# Fitting a helical minibinder to a C-type lectin domain

How does a pair of helices grip a surface made largely of strands and loops? Backbone hydrogen-bonding groups are mostly occupied within a helix, so side chains have to do the work. Here they face a mixture of aromatic rings, aliphatic groups and charges, and must cover the greasy parts without leaving polar groups stranded from water.

The target is a C-type lectin domain-containing protein from Astyanax mexicanus: NMLYKNGWTYFHSGMYYYSTEKKTWSEARQNCKEKGADLVIINSEKEQRFIDEKFGQAWIGLTDHGSEGVWKWVDGSSMTNGYWRRGEPNGVGDEDCVESGYNNEKNWSWNDLSCTIERRWICERRLFT

The starting design is a 63-residue minibinder: MSYSEKEIARMLLMIVMNLLDEYEYKKDDDDDDDDNDDGDDDDEYEILQYIIAPLFELYDKLQ

Modelled complex:
């Protein structure tokens, strides 16, 4: 684990924070909000590759809490392309949240799981938007 | 012309951002460069990431 001094890493106009703690999805999101950020929104293959390269298993800003089976990013936008593991999403319970890097996999590593499970997380804050 | 601390922090942050973006672009475009330079590019990248973190915090505090 390559720890930066304040935990932030830069990539393409964004600052990314990879937690050292594990928390539920909601607690993780609140932590990001307290830092002036939100859970990461992954909107390109390049961004997913960066995350795979630099970070491990982590909550990302995607959930179907509002409408079962309808995945929405934390900014309210709909997911258009997902980097799901083979066979995912498979749904467990009604409040599914999404992690990237399941089982330390790279490339197509998203997994849905209960939002109450504790995981590390990635916050993102965009610069000059 | 004089610049405020906020403007200086923003300019420095943008410079380091551009350097890091150029590194990522060069890395993606490096198809068969046999040099690999024993990790010299990685050292510069890590130094720039080390620098941008406190610079980002400074910029953030000045907002």
């Amino acid at each position: 684990n390559m720890l930066y001094k304040n935990g932030w890493t830069y990539f393409h106009s964004g600052m990314y924070y990879y937690s050292t703690e594990k928390k539920t999805w909601s607690e993780a999101r609140q932590n990001c909000k307290e830092k002036g950020a939100d859970l990461v929104i992954i909107n390109s293959e390049k961004e997913q590759r960066f995350i795979d390269e630099k970070f491990g298993q982590a909550w990302i800003g995607l959930t179907d809490h509002g409408s079962e089976g309808v995945w929405k990013w934390v900014d309210g936008s709909s997911m258009t392309n997902g980097y799901w593991r083979r066979g995912e999403p498979n749904g467990v319970g009604d409040e599914d949240c999404v992690e990237s890097g399941y089982n330390n996999e790279k490339n197509w590593s998203w997994n849905d799981l209960s939002c109450t499970i504790e995981r590390r997380w990635i916050c993102e804050r965009r610069l000059f938007t | 012309m004089s610049y405020s601390e906020k403007e200086i922090a923003r300019m420095l942050l943008m410079i380091v951002m551009n350097l890091l973006d150029e590194y990522e672009y060069k890395k993606d475009d490096d198809d068969d460069d046999d040099d690999n330079d024993d990790g010299d590019d990685d050292d510069e990248y890590e130094i720039l990431q080390y620098i941008i973190a406190p610079l980002f915090e400074l910029y953030d505090k000045l907002q």

All structures and changes in binding described here are computed, and none has been confirmed by measurement. Each mutant is built on the running best, initially the starting design, and compared with it.

## 1. Y45Q

Y45, in the binder's second helix, rests against the target's K54. Binding after Y45Q is predicted to be far worse than that of the running best. The mutant has no reliable docked position, so its contacts are unknown. Perhaps glutamine cannot replace the broad ring that lies along the lysine.

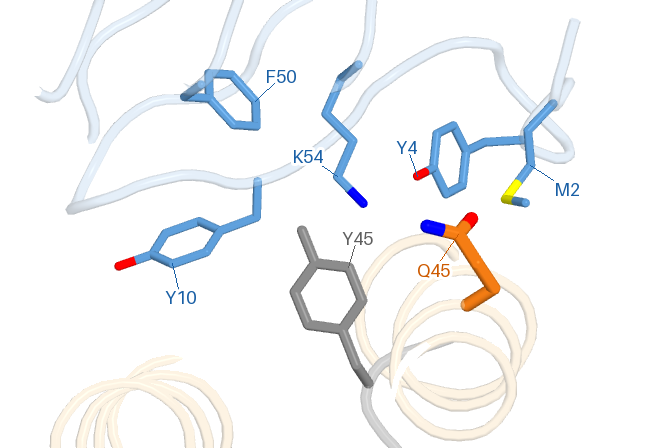
Y45Q laid onto the earlier pose near target Y10 and K54, with the old side chain gray, the new one orange and target residues blue. Throughout, dashed lines are the polar contacts of just the one model drawn; the text goes by what most predictions agree on, which may be fewer bonds.

## 2. D21S

D21, in the binder's first helix, touches target Y10 and H12, hydrogen-bonding to the tyrosine and to the histidine's backbone. As far as predicted binding goes, D21S is strongly detrimental. No convincing complex emerges. Serine is shorter and uncharged, and probably cannot reproduce the carboxylate's hydrogen bonds.

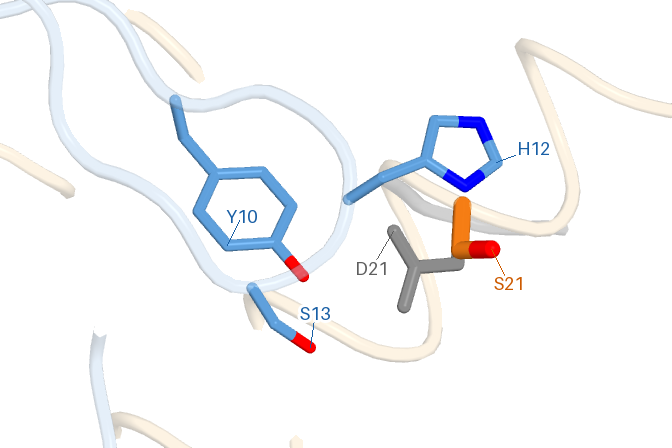
D21S laid onto the earlier pose beside target Y10, H12 and S13.

## 3. M17L, L20V and Y45I

Binder M17 lies among target Y10, S13, L127 and F128, while L20 meets target Y10 and Y45 meets target K54. The modelled interface after these substitutions is far less stable, and its geometry is uncertain. Valine and isoleucine branch close to the backbone and suit helices less well than leucine, but no single substitution can be blamed.

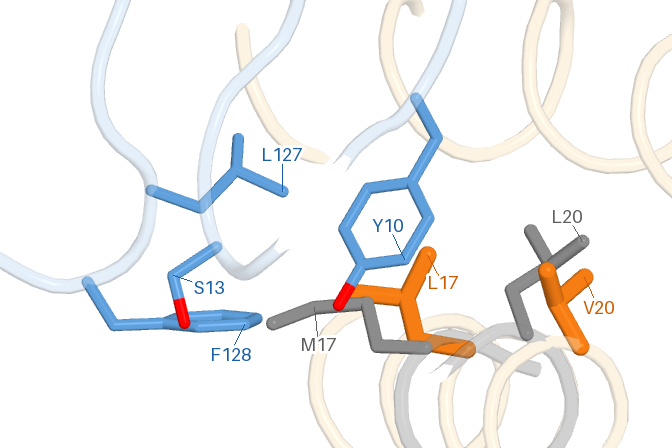
M17L and L20V with target Y10, S13, L127 and F128.

## 4. R10K, E46F and A53G

Binder R10 leans on target F128, while E46 and A53 only graze target Y4 and W8, respectively. This mutant is predicted to bind far worse than the running best. It finds no dependable placement. Glycine can loosen a helix and phenylalanine adds bulk, though the individual effects are unresolved.

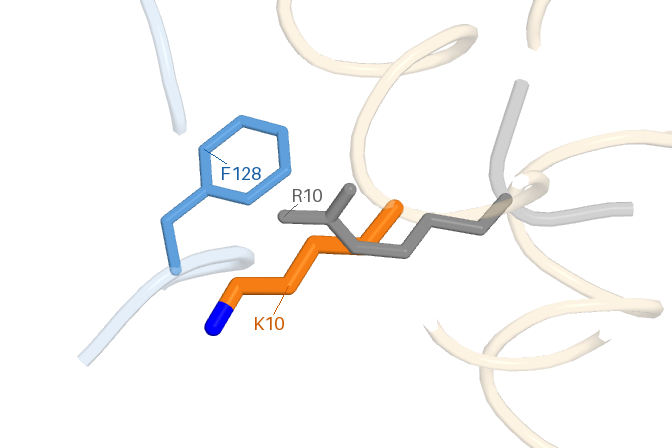
R10K next to target F128.

## 5. L13I

L13, in the binder's first helix, also touches target F128. For predicted binding, L13I is about neutral, and it is not kept. Isoleucine still reaches that ring, which binder F56 now touches too, while binder Q49 loses target Y4. Either hydrophobic isomer seems adequate here.

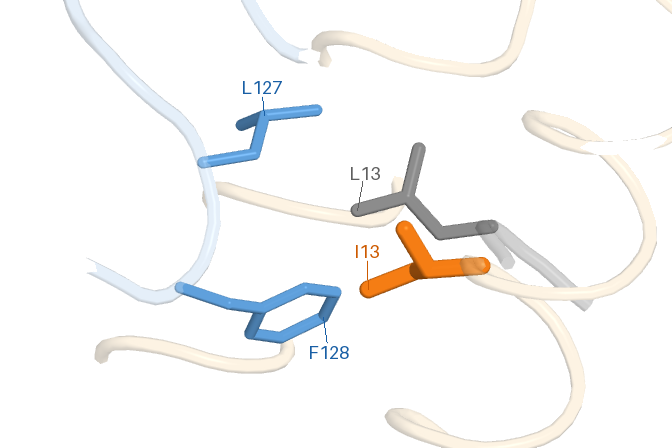
L13I near target L127 and F128.

## 6. M17Q

This substitution replaces the binder methionine nestled among target Y10, S13, L127 and F128. The interface after M17Q is predicted to be less stable. Glutamine keeps both rings and hydrogen-bonds to S13, but loses L127. Binder K27 also loses its salt bridge to target E53, and binder Q49 its contact with target Y4. A new hydrogen bond apparently does not repay putting an amide in greasy surroundings.

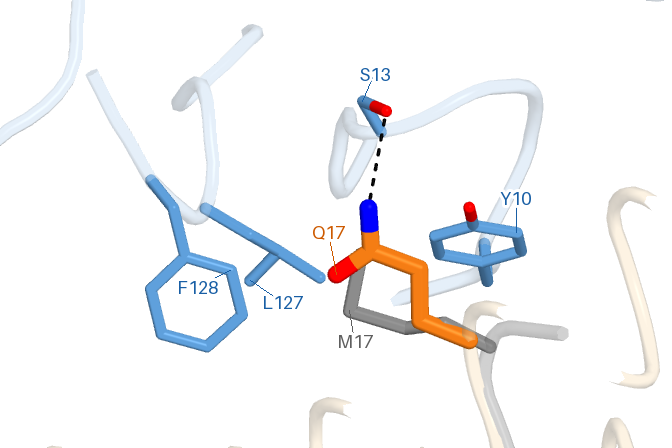
M17Q among target Y10, S13, L127 and F128.

## 7. Y50F, F56Y and D60N

In the binder's second helix, Y50 has no lasting target contact, F56 covers target M15, R125 and L127, and D60 forms a salt bridge with R125. Predicted binding is on par with that of the running best, which stays unchanged.

Binder F50 reaches target M2 and Y4, and Y56 adds a hydrogen bond to R125. However, N60 merely brushes that arginine, and binder Q49 loses target Y4. Gains and losses may cancel.

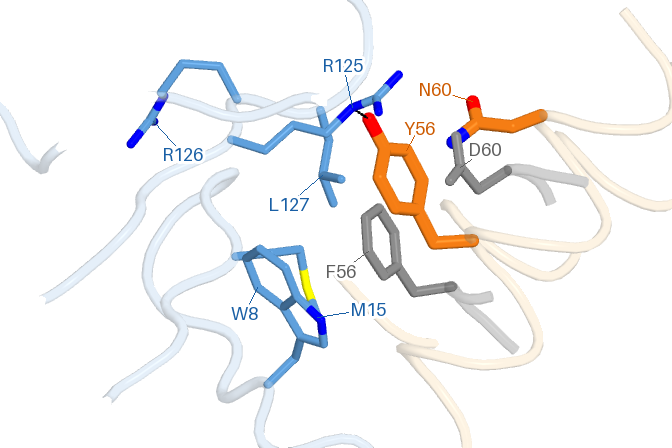
F56Y and D60N near target M15, R125 and L127.

## 8. E24V, Q49H and I52W

Binder E24 touches target F11, and I52 sits against target Y10 and M15. Binder Q49 contacts target Y4, T9 and Y10, hydrogen-bonding to the Y10 backbone. Together, the substitutions are strongly detrimental to predicted binding. The mutant cannot be placed with confidence. Tryptophan might crowd the interface, or histidine miss the backbone bond, but these possibilities cannot be separated.

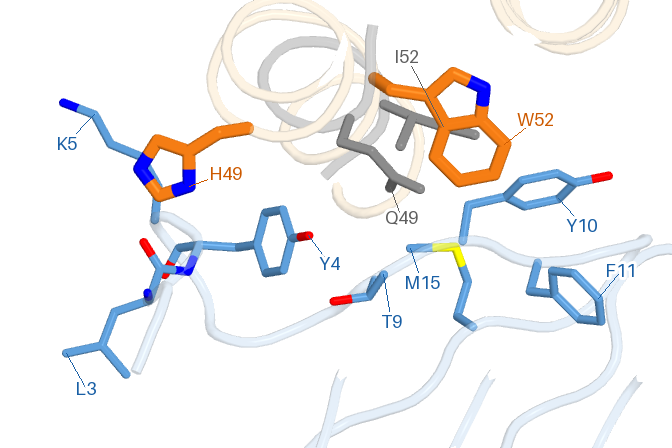
Q49H and I52W laid onto the earlier pose by target T9, Y10 and M15.

## 9. F56L

The ring of binder F56 spans target M15, R125 and L127. The modelled interface after F56L is more stable, and this mutant becomes the running best. Leucine retains R125 and L127 but gives up M15. The contacts alone do not explain the gain, though a smaller side chain may let the helix settle more comfortably.

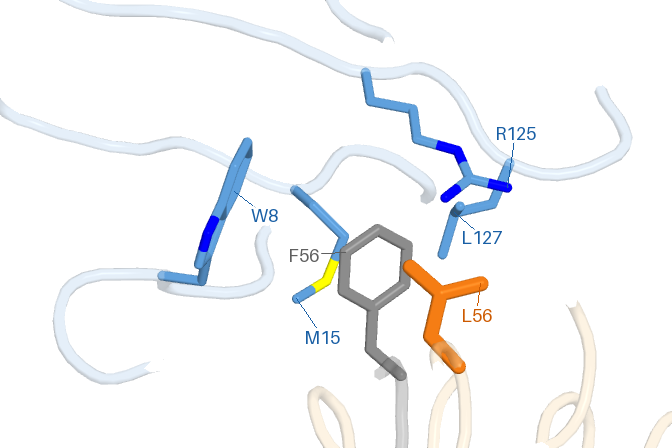
F56L beside target M15, R125 and L127.

## 10. R10K, M14L and Y25E

In the binder's first helix, R10 and M14 both touch target F128, while Y25 has no persistent target partner. Binding is predicted to be better than that of the running best, and all three substitutions are carried forward.

Binder K10 and L14 still meet F128, E25 makes no regular contact, and D21 loses its bond to the target's H12 backbone. Nothing here clearly accounts for the improvement, which belongs to the group. It does show that R10K, also present in mutant 4, can be accommodated.

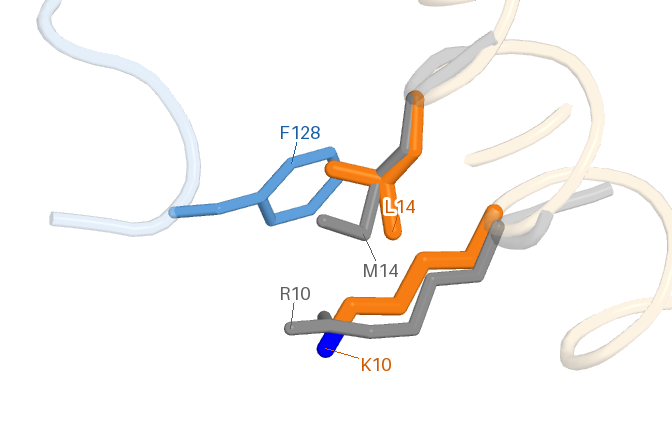
R10K and M14L around target F128.

## 11. E24Y, K27I and Q49N

In the running best, E24 touches target F11 and H12, and K27 has no stable partner. Binder Q49 lies against target T9 and Y10, bonding to the latter's backbone. As far as predicted binding goes, this combination is detrimental.

Binder Y24 contacts target F11 and F50 and hydrogen-bonds to target E53, while I27 stays unengaged. Binder N49 keeps the backbone bond but trades its packing for target Y4. Elsewhere, binder D21 regains the H12 backbone bond, and binder D28 loses a salt bridge to target K46. The losses may outweigh the additions.

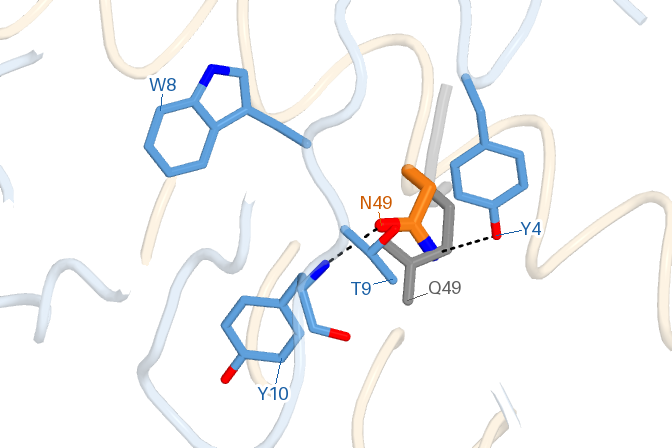
Q49N near target Y4, T9 and Y10.

## 12. L14G, A53D and D60E

Binder L14 touches target F128, A53 skims target W8 and M15, and D60 pairs with target R125. The resulting interface is predicted to be far less stable, with no trustworthy binding geometry. Glycine removes a hydrophobic side chain and aspartate brings charge near nonpolar groups. Either could hurt, as could the longer acid at 60.

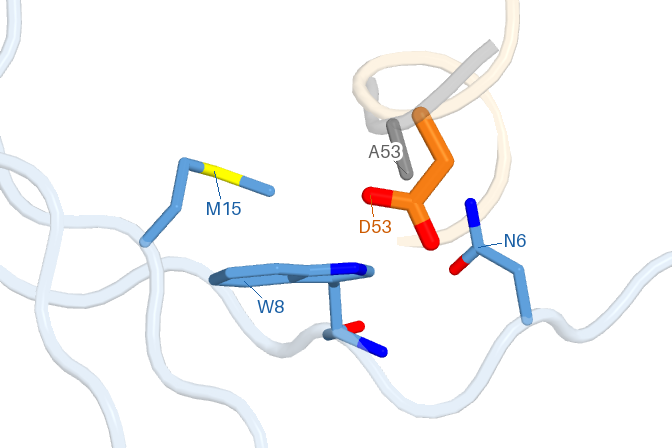
A53D laid onto the earlier pose near target W8 and M15.

## 13. M17V

Binder M17 still links target Y10 and S13 with L127 and F128. Predicted binding after M17V is far worse than that of the running best. Valine touches only Y10 and F128. Binder K10 and Y59 also lose F128, and binder Y50 loses target K5. Taken with M17Q, this suggests the position needs both length and nonpolar character.

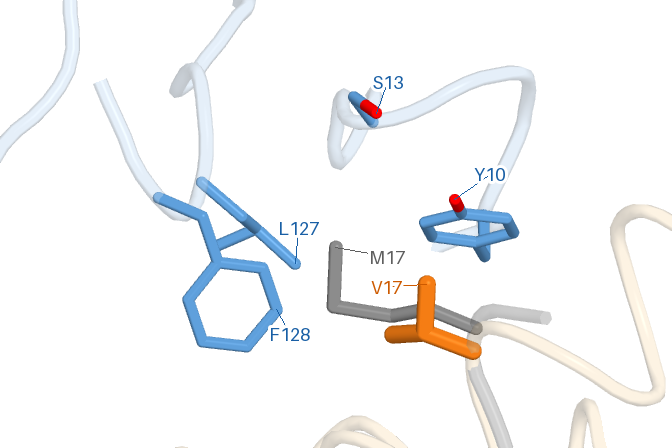
M17V with target Y10, S13, L127 and F128.

## 14. Q49N

Now the binder glutamine that meets target T9 and Y10 is shortened on its own. For predicted binding, Q49N is detrimental. Asparagine touches target Y4 and, this time, lacks the Y10 backbone bond. Both mutants carrying N49 lose the packing against T9 and Y10, so glutamine's extra methylene probably provides useful reach.

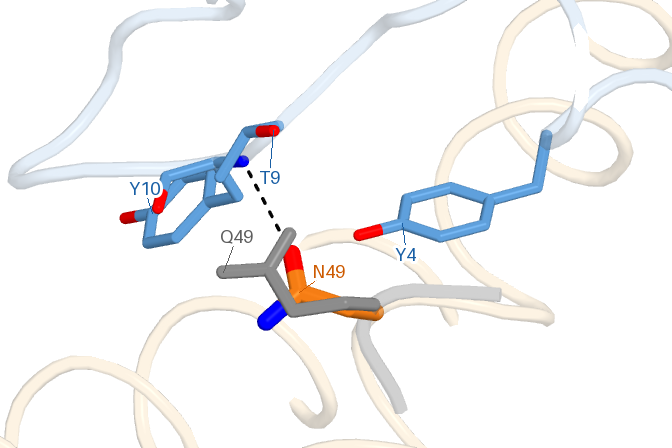
Q49N beside target Y4, T9 and Y10.

## 15. Y59M

Y59, late in the binder's second helix, rests against target F128. The computed interface after Y59M is far less stable. Methionine still touches F128, so no missing contact explains the drop. A flexible chain may be a poor substitute for tyrosine's rigid ring and hydroxyl.

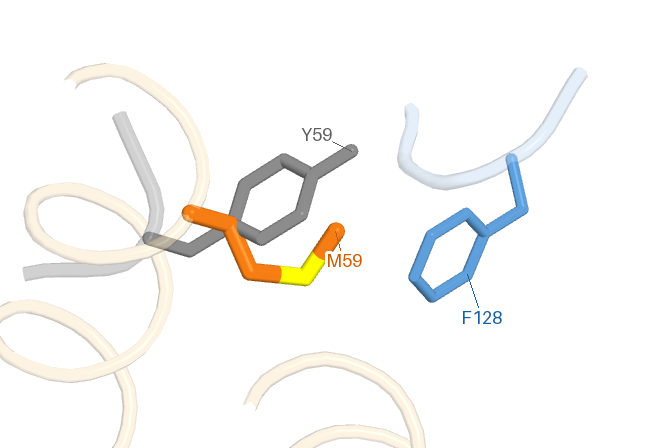
Y59M against target F128.

## 16. Y45L, L56F and Y59F

Binder Y45 now only brushes target Y10 and K54, while L56 touches target R125 and L127, and Y59 meets target F128. Binding is predicted to be far worse than that of the running best.

Binder L45 loses touch with the target, F56 and F59 keep their predecessors' partners, and E25 gains a salt bridge to target K46. Undoing the favorable F56L may contribute, but so may the loss of either tyrosine.

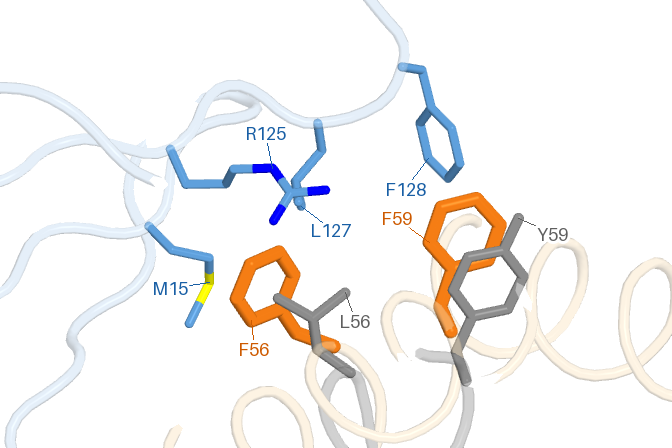
L56F and Y59F near target R125, L127 and F128.

## 17. K26R, N36P and Y50A

Binder K26, in the first helix, and N36, in the loop, have no sustained target contacts. Binder Y50 now touches target M2 and K5. The substitutions are about neutral for predicted binding and are not retained. Binder R26 and P36 remain unengaged, while A50 meets target L3. A large ring at 50 seems dispensable, at least in this combination.

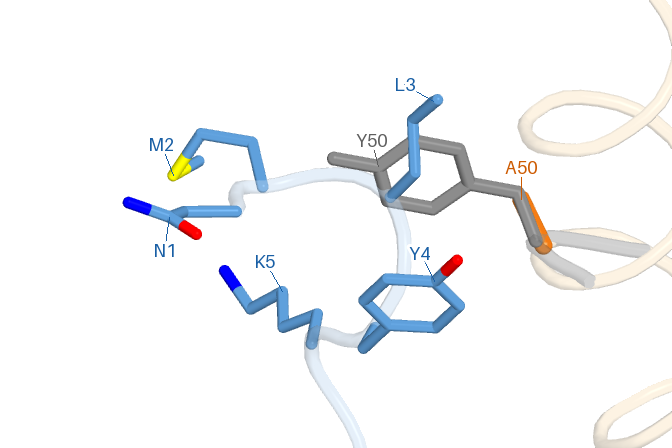
Y50A by target M2, L3 and K5.

## 18. L20M

L20, in the binder's first helix, lies against target Y10. The interface after L20M is expected to be less stable. Methionine keeps that contact, although binder Y50 loses target K5. The cause is unclear, but leucine's particular shape may fit the ring better.

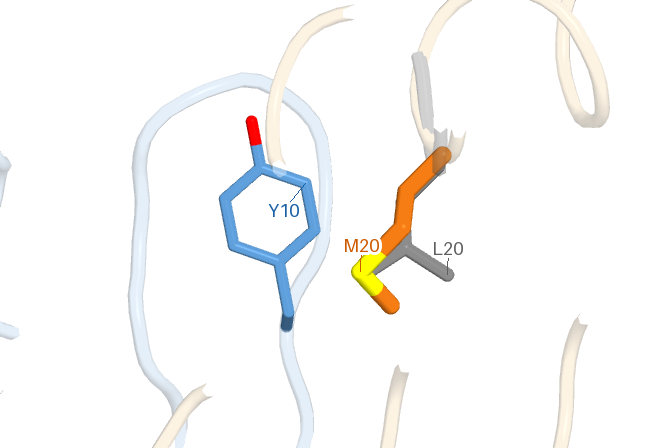
L20M beside target Y10.

## What this target wants from a binder

The overall best is mutant 10, which carries R10K, M14L, Y25E and F56L. It has a confidently modelled interface and is predicted to bind far better than the starting design.

Its sequence is: MSYSEKEIAKMLLLIVMNLLDEYEEKKDDDDDDDDNDDGDDDDEYEILQYIIAPLLELYDKLQ

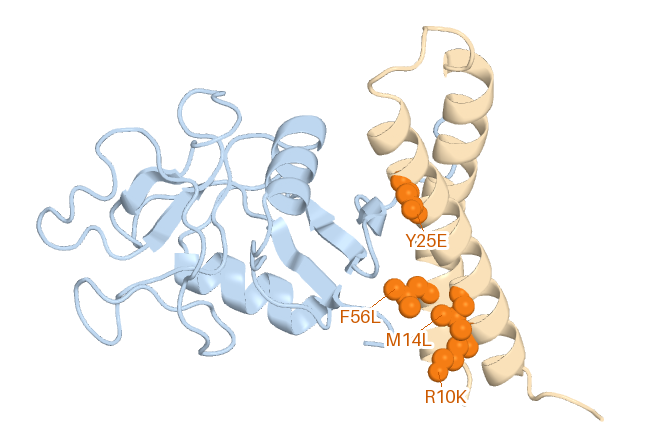
The final complex, with the target pale blue, the binder pale orange and side chains that differ from the start as orange spheres.

The predictions favor a binder organized around two target rings, Y10 and F128. Binder M17 spans them and appears to need a long, nonpolar side chain. Around target Y10, the preferred binder residues are leucine at 20, a hydrogen-bonding aspartate at 21 and a glutamine at 49 that reaches the backbone. Binder I52 adds hydrophobic cover, though it is never varied alone.

Around target F128, the predictions favor tyrosine at binder position 59, supported by K10, L14 and either leucine or isoleucine at 13. Beside target R125 and L127, leucine at 56 is preferred to phenylalanine. Tyrosine at 45 is worth keeping despite its light contact. Salt bridges from binder D28 and D60 to target K46 and R125 complete the modelled interface, without being shown to be essential.

The predictions argue against shortening binder residues 17, 21 or 49, making 17 polar, or putting methionine at 20 or 59. Glycine in the helices and bulk or charge at 52 and 53 are also suspect, although that evidence comes only from combined substitutions.